# Side-chain chemistry of a minibinder for ribosomal protein uL11

How can one small protein complement both a surface with few side chains to grip and a cluster of charges? That was the problem posed by this site on large ribosomal subunit protein uL11 from Lactobacillus acidophilus. A stretch rich in proline and glycine presented nonpolar rings and exposed backbone, while a nearby turn placed acidic residues beside an arginine.

Target sequence: MAKKVINVVKLQIPAGAATPAPPVGPALGQAGINIVGFTKDFNARTADQKGMIIPVVITVYEDRSFEFITKTPPAPVLLKQAAKIDKASGEPNTKKVGKVTKDQVKEIAETKMKDLNAADIEAAMRMVEGTARSMGIEVED

Starting minibinder, 76 residues: DERIRRWKKNHEENREAKLEFIRSGLYSKRMVLRIVRKEIRMIKRLLRKDPGSKLYRQQLKDVEELLEEVKAVPNQ

Folding the sequences together gives this model.
Amino acid sequence: MAKKVINVVKLQIPAGAATPAPPVGPALGQAGINIVGFTKDFNARTADQKGMIIPVVITVYEDRSFEFITKTPPAPVLLKQAAKIDKASGEPNTKKVGKVTKDQVKEIAETKMKDLNAADIEAAMRMVEGTARSMGIEVED
Amino acid sequence: DERIRRWKKNHEENREAKLEFIRSGLYSKRMVLRIVRKEIRMIKRLLRKDPGSKLYRQQLKDVEELLEEVKAVPNQ
């Protein structure tokens, strides 16, 4: 029936660039999971997200098979990176602290699609734009 | 036993990788020994909680054999 979980490994790995080198290899090796198998699967799943550091939660089963999920940074974090700011506005309606383009909003929405409760890309973009406005970040064409 | 078959496949692939890590210089022999010893400690903890487990006993046997193989690899 359900496999028994014996370990959960949490790592942060550059997208598309997992290797057996530290810190990835030792963490996987100590847990006894297939190091090469994980790095190949992770790199395949994250190949289109290069430039990001990907949080990963790896579930290890008693026969050392594994499953993992990748997480994306929260939309506010991605928006700060795109707008090149460190801090959101405390008065978002009157004090704007940064700007992002519609193209940047689309990229963020595509990244977050698997985490957002949106039916399509346009809905996801509207959610990201709403978050930007709440932070004092202007969305420009 | 299907769980043991899956374990054996996983273990053989990991065994080959760990030995290659030493040969290629990616890891020192000492680092790989540490990794294998930590896995053995984890299996021993699992056995303490489930002493009758044929799976964990097989795992312990196989990983202890790997430990001896790693010890036998010549130093750089």
């Amino acid at each position: 029936m359900a496999k028994k979980v014996i370990n959960v490994v949490k790592l942060q790995i550059p997208a598309g660039a997992a290797t057996p080198a530290p810190p990835v290899g030792p963490a996987l090796g100590q847990a006894g999971i297939n190091i090469v198998g994980f790095t190949k699967d992770f790199n395949a799943r994250t190949a289109d997200q290069k430039g990001m550091i990907i949080p990963v939660v790896i579930t290890v089963y008693e026969d050392r098979s594994f499953e993992f999920i990748t997480k994306t940074p929260p939309a506010p974090v991605l928006l700060k990176q795109a707008a090149k700011i460190d801090k959101a506005s405390g008065e978002p309606n009157t004090k704007k602290v940064g700007k992002v383009t519609k193209d940047q909003v689309k990229e963020i929405a595509e990244t977050k699609m698997k985490d957002l409760n949106a039916a399509d890309i346009e809905a996801a973009m509207r959610m990201v734009e709403g978050t930007a406005r709440s932070m004092g970040i202007e969305v420009e064409d | 036993d299907e769980r043991i078959r899956r374990w054996k496949k996983n273990h053989e692939e990991n065994r080959e990788a760990k030995l290659e890590f030493i040969r290629s210089g990616l890891y020192s022999k000492r680092m790989v020994l540490r990794i294998v010893r930590k896995e053995i400690r984890m299996i021993k903890r699992l056995l303490r909680k489930d002493p009758g487990s044929k799976l964990y006993r097989q795992q312990l046997k196989d990983v202890e054999e790997l430990l001896e193989e790693v010890k036998a690899v010549p130093n750089q």

All structures and changes in binding described here came from computation, not from experiment. Each design was made from, and compared with, the best sequence so far, called the parent sequence.

## Design 1: S28T

In silico, S28T did not appreciably alter affinity. Neither serine nor threonine at this binder loop position made lasting contact with the target, so the added methyl group presumably had nothing to engage. The mutation was not kept.

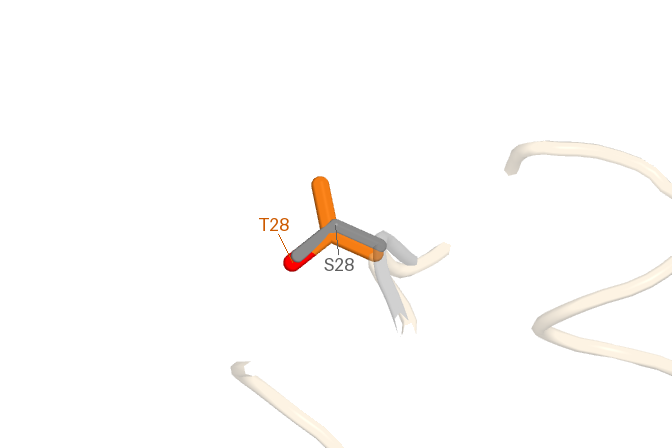
S28T, with no target residue near enough to draw; close-ups show old side chains in gray, new ones in orange and target residues in blue. Each close-up shows one of several predicted models, with close polar atoms joined by dashes; some don't hold up in repeat predictions, and the text doesn't count them.

## Design 2: H11F

The H11F variant's predicted affinity stayed about level with that of the parent sequence. Neither ring engaged the target from this helix 1 position. Binder N14 lost its hydrogen bond to the backbone of target I35 at no evident cost. H11 was retained.

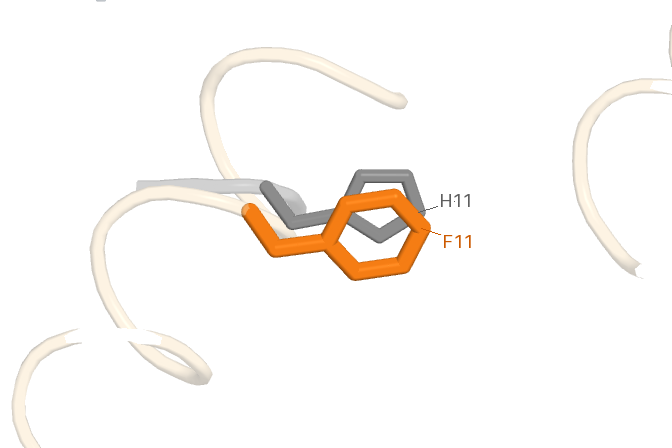
H11F, with no target residue close enough to show.

## Design 3: K38R

For K38R, computed affinity was essentially unchanged. From helix 2, lysine and arginine each lay against target Q30 and hydrogen-bonded to it, suggesting that either long donor side chain could serve. The parent sequence kept K38.

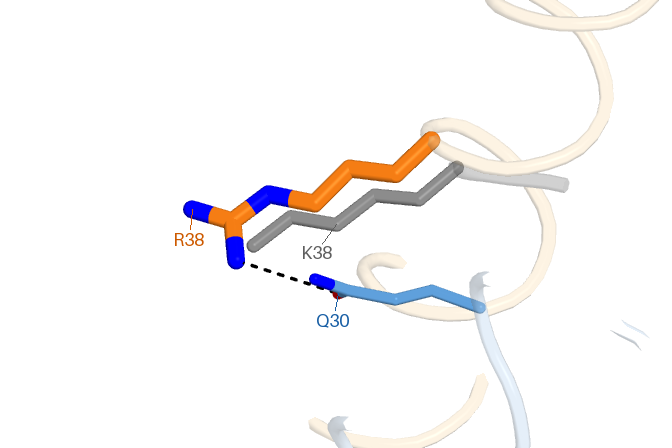
K38R beside target Q30.

## Design 4: N10R

After N10R, the binder was predicted to hold on about as tightly as before. In helix 1, asparagine had hydrogen-bonded to the target backbone at G32 and N34. Arginine instead lay along target D63, R64 and S65, forming a salt bridge with D63 but approaching the target's positive K3. Gains and losses may have cancelled, and N10 stayed.

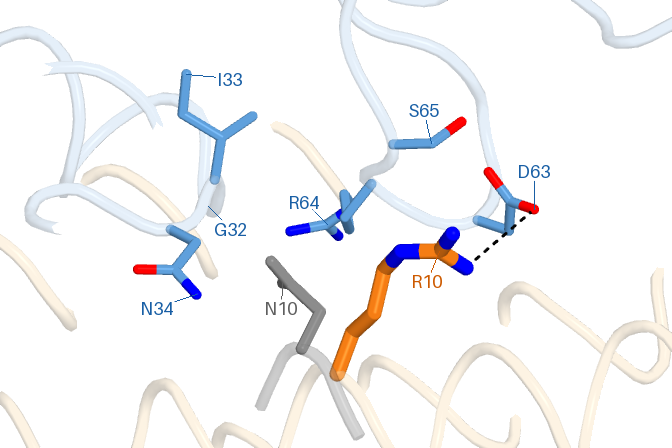
N10R with target G32, I33, N34, D63, R64 and S65.

## Design 5: Y27W

With Y27W, the modelled binder bound more tightly. The loop tyrosine had rested on target P22, G25 and P26. Tryptophan preserved its hydrogen bond to the backbone of target P20 and covered target G25, P26 and I35. Binder M31 also gained contact with target P26, although binder N14 lost its bond to the backbone of target G32.

Aromatic faces pack well against proline and glycine, and the larger ring plausibly covered this patch better in this setting. Y27W entered the parent sequence.

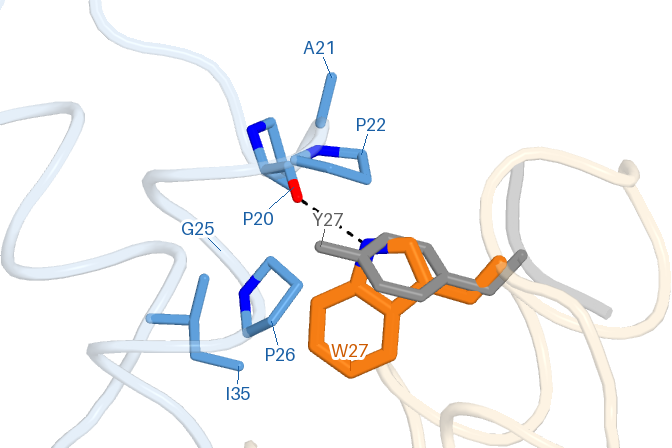
Y27W with target P20, A21, P22, G25, P26 and I35.

## Design 6: K44R

K44R left predicted binding flat. The swap conserved a positive charge at a helix 2 position where neither residue consistently touched the target. It was not adopted.

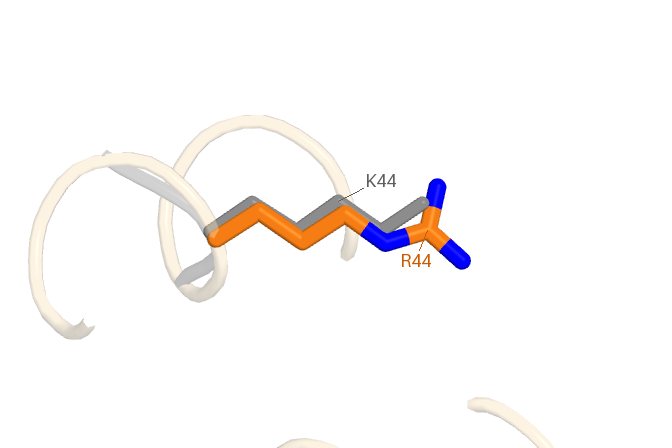
K44R, with no target residue within drawing range.

## Design 7: K18Y

In silico, K18Y made little difference to affinity. The helix 1 lysine had only grazed target G29 and I35, whereas tyrosine hydrogen-bonded to the backbone of the former and packed against the latter. Binder K38 meanwhile lost its hydrogen bond to target Q30, possibly offsetting the gain. The parent sequence stood.

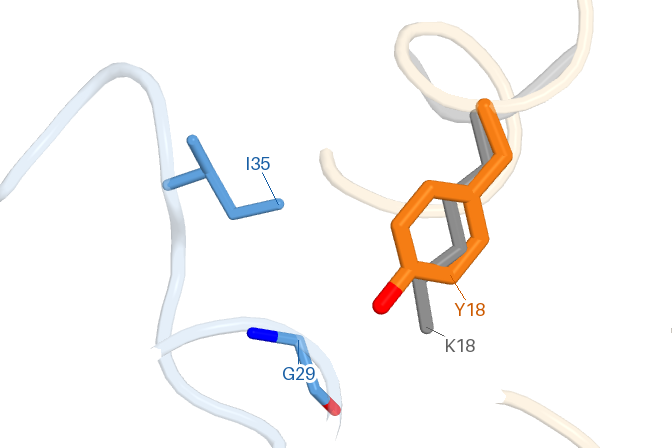
K18Y beside target G29 and I35.

## Design 8: L55F

The L55F variant's expected affinity remained near that of the parent sequence. Leucine in helix 3 had touched target E62, and phenylalanine reached target D63 as well. Binder N10 shifted its hydrogen bonding from the target backbone at G32 and N34 to that at D63. This rearrangement brought no clear advantage and was dropped.

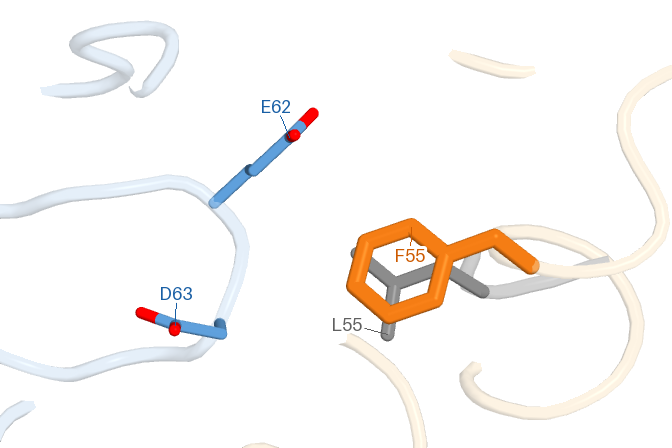
L55F beside target E62 and D63.

## Design 9: L19F

For L19F, computed affinity rose. Neither residue at this helix 1 position made steady contact with the target, though binder F21 gained packing against target I35. An indirect effect on how the helix sat was possible, but the contacts did not establish a cause. L19F joined Y27W in the parent sequence.

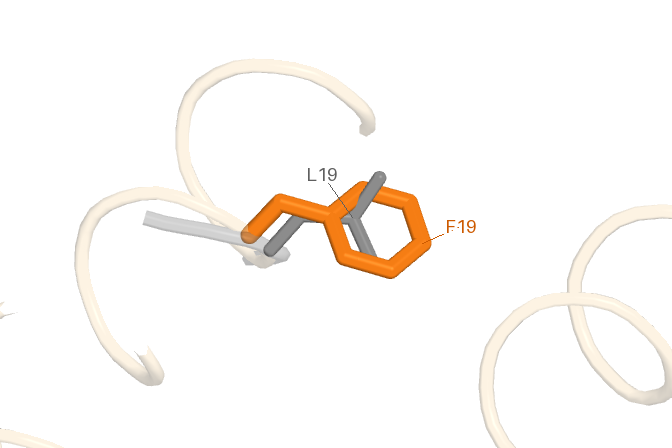
L19F, with no target residue near enough to appear.

## Design 10: W7D

After W7D, the binder was predicted to hold the target more loosely. Tryptophan in helix 1 had lain against target R64. Aspartate formed a salt bridge with that arginine and touched target D63, but binder N10 and K38 lost hydrogen bonds to the target. An exposed ion pair competes with water and may have been poor compensation for the broad ring. W7 was retained.

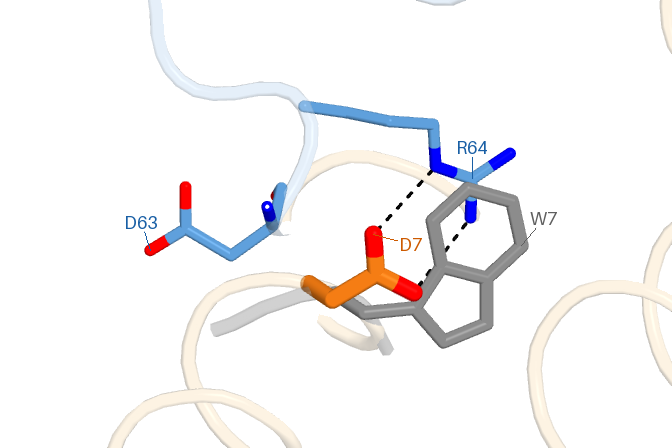
W7D with target D63 and R64.

## Design 11: R6D

With R6D, the modelled binder bound more weakly. Arginine in helix 1 had formed a salt bridge with target D63, and aspartate put a negative charge beside that same carboxylate. Turning attraction into repulsion probably explained the decline, and the mutation was discarded.

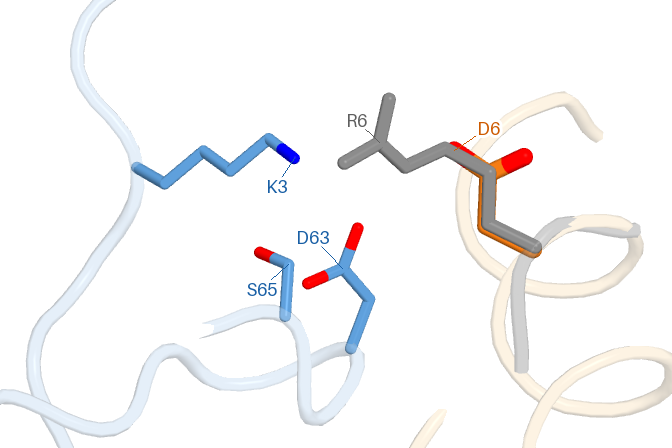
R6D with target K3, D63 and S65.

## Design 12: E39F+Y56H+Q59N

E39F+Y56H+Q59N sent predicted binding far down. In the parent sequence, E39 in helix 2 paired with target R64. From helix 3, Y56 hydrogen-bonded to target E62, and Q59 linked the target's E62 backbone to R64.

The variant could not be placed reliably on the target, so its contacts were unknown. Disruption of this polar network was a reasonable inference, but no single mutation could be blamed. None was kept.

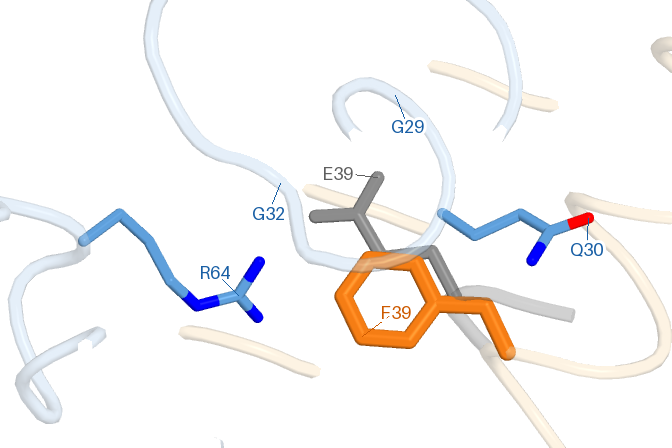
E39F, with the variant overlaid on the earlier design's pose, near target G29, Q30, G32 and R64.

## Design 13: R3N+M42E+Q59Y

In silico, R3N+M42E+Q59Y lowered affinity greatly. Position 3 in helix 1 exchanged a salt bridge with target E62 for contact with target D63. Position 42 in helix 2 lost its packing against target A31. Tyrosine at binder position 59 still bonded to the target's E62 backbone but only leaned on R64, which also lost its salt bridge to binder E39. Any of these losses could have contributed, and the set was rejected.

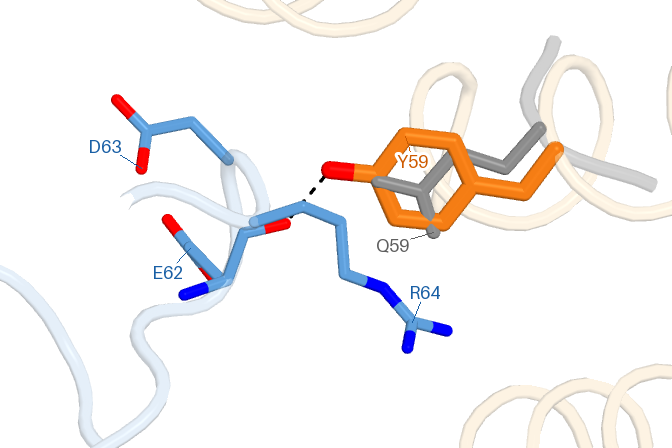
Q59Y with target E62, D63 and R64.

## Design 14: N14E+I35K+E39T

The N14E+I35K+E39T variant's predicted affinity sank far below that of the parent sequence, and no dependable bound arrangement emerged. Binder N14 had hydrogen-bonded to the target backbone at I33 and I35. The binder's own I35, in helix 2, had packed against target P26, G29 and Q30.

The mutations removed an amide donor, put charge at a nonpolar contact and took away the acidic partner of target R64. Each was plausibly harmful, but their effects could not be separated. The parent sequence was unchanged.

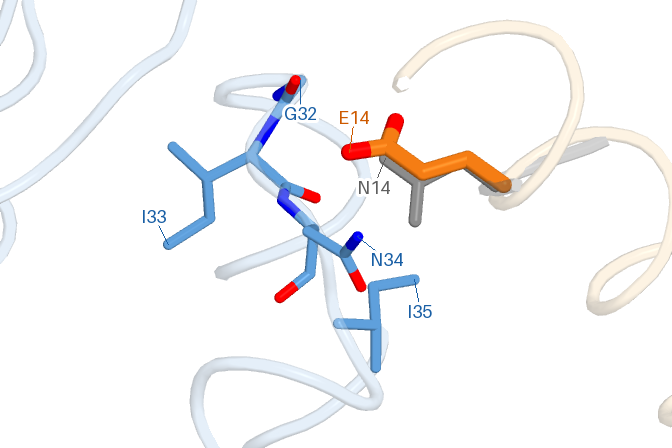
N14E, with the variant overlaid on the earlier design's pose, near target G32, I33, N34 and I35.

## Design 15: K18Y

For K18Y, now on a parent sequence containing F19, computed affinity again stayed level. Lysine had just brushed target G29, while tyrosine bonded to its backbone and rested on target I35. This time binder K38 lost no hydrogen bond, so the contacts did not explain the lack of gain. The mutation was set aside.

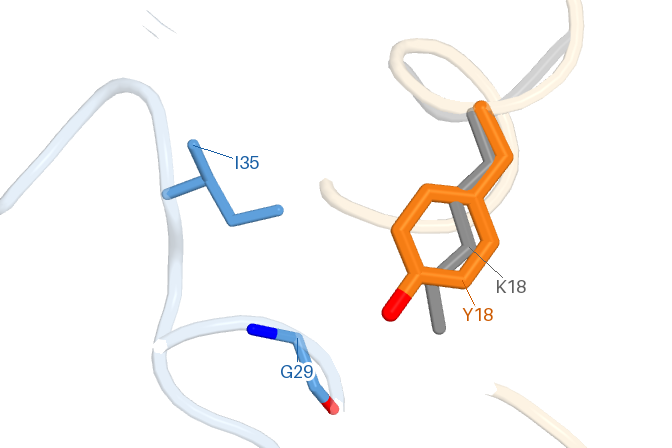
K18Y with target G29 and I35.

## Design 16: K18Y+W27Y+K44R

After K18Y+W27Y+K44R, the binder was predicted to grip the target more tightly. Binder Y18 packed against target I35. The restored Y27 kept the contacts with the target's P20 backbone and P26 but gave up those with G25 and I35. Binder R44 made no lasting contact.

Perhaps Y18 took over coverage of target I35 from the tryptophan, making the smaller ring at position 27 a better fit. This remained an inference: K18Y and K44R had each been neutral alone, and the reversion was not tested separately in this background. All three mutations were carried forward.

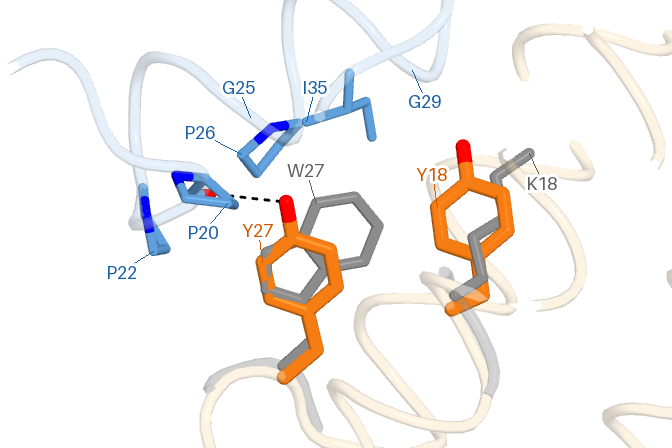
W27Y and K18Y with target P20, P22, G25, P26, G29 and I35.

## Design 17: Y27S

With Y27S, the modelled binder bound more loosely. The loop residue lost its hydrogen bond to the backbone of target P20 and its packing against target P26. Serine retained a hydroxyl but was presumably too short to reach, and it offered no ring to the proline. Y27 stayed.

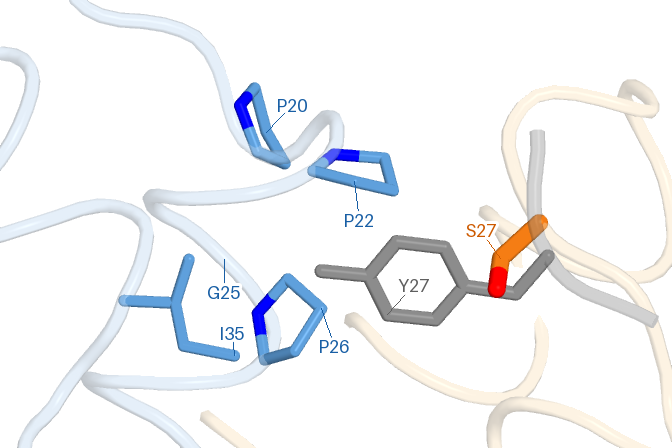
Y27S with target P20, P22, G25, P26 and I35.

## Design 18: Y18N+L55I+Q59N

Y18N+L55I+Q59N brought predicted binding sharply down. Binder N18 no longer reached target I35, while binder I55 touched target D63 as well as E62. Binder N59, a methylene shorter than glutamine, kept the bond to target R64 but missed the E62 backbone, and binder Y56 also lost its hydrogen bond to E62. Reduced reach at positions 18 and 59 may have mattered, though neither was isolated. The set was discarded.

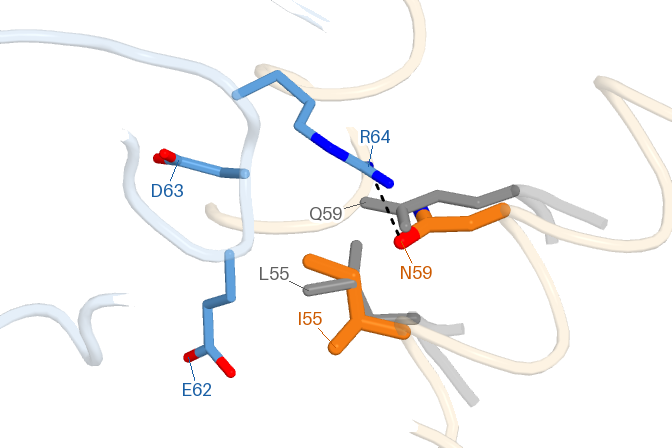
Q59N and L55I with target E62, D63 and R64.

## Design 19: Q59K

In silico, Q59K alone caused a large fall in affinity. Lysine kept the hydrogen bond to the backbone of target E62 but lost the one to target R64. A glutamine amide can donate to a carbonyl while accepting from an arginine. Lysine can only donate and carries a positive charge, which probably made it a poor neighbour for R64. Q59 was retained.

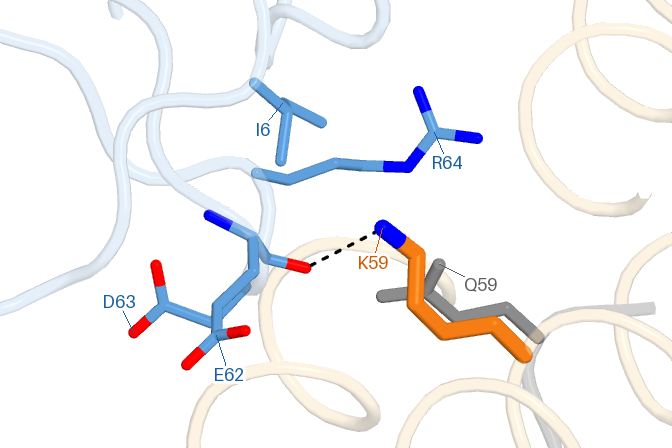
Q59K with target I6, E62, D63 and R64.

## The resulting binder

The best sequence was design 16, which differed from the start by K18Y+L19F+K44R and was predicted to bind far better.

Final sequence: DERIRRWKKNHEENREAYFEFIRSGLYSKRMVLRIVRKEIRMIRRLLRKDPGSKLYRQQLKDVEELLEEVKAVPNQ

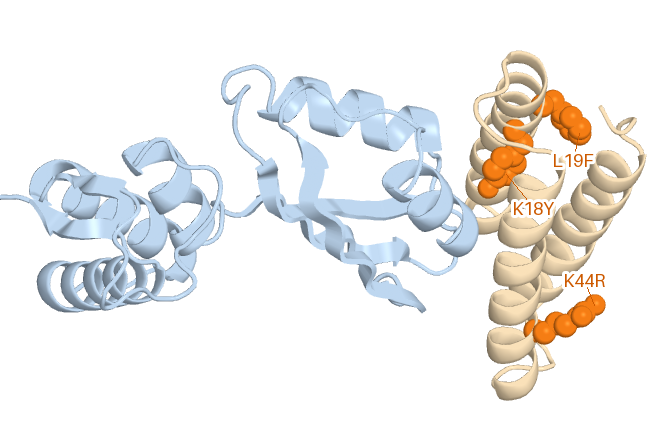
The final complex, with the target in pale blue, the binder in pale orange and side chains that differ from the start as orange spheres.

## What this target wanted

At the target's charged turn, the predictions favored glutamine at binder position 59, apparently for its reach and its ability to both donate and accept hydrogen bonds. They also favored a positive residue at 6 facing target D63 and a broad ring at 7 against target R64. Binder R3, E39 and Y56 completed this network, although they were changed only in combinations.

Along the proline-rich stretch, the predictions favored an aromatic hydrogen-bond donor at binder position 27, with the best result from tyrosine accompanied by Y18, F19 and R44. The binder's amide at 14 and nonpolar side chains at 35 and 42 also appeared worth preserving, again on evidence from combined mutations.

The changes to avoid, by these predictions, were aspartate at binder position 6 or 7, a small side chain at 27, and the replacement of Q59, which fared far worse in every design that included it.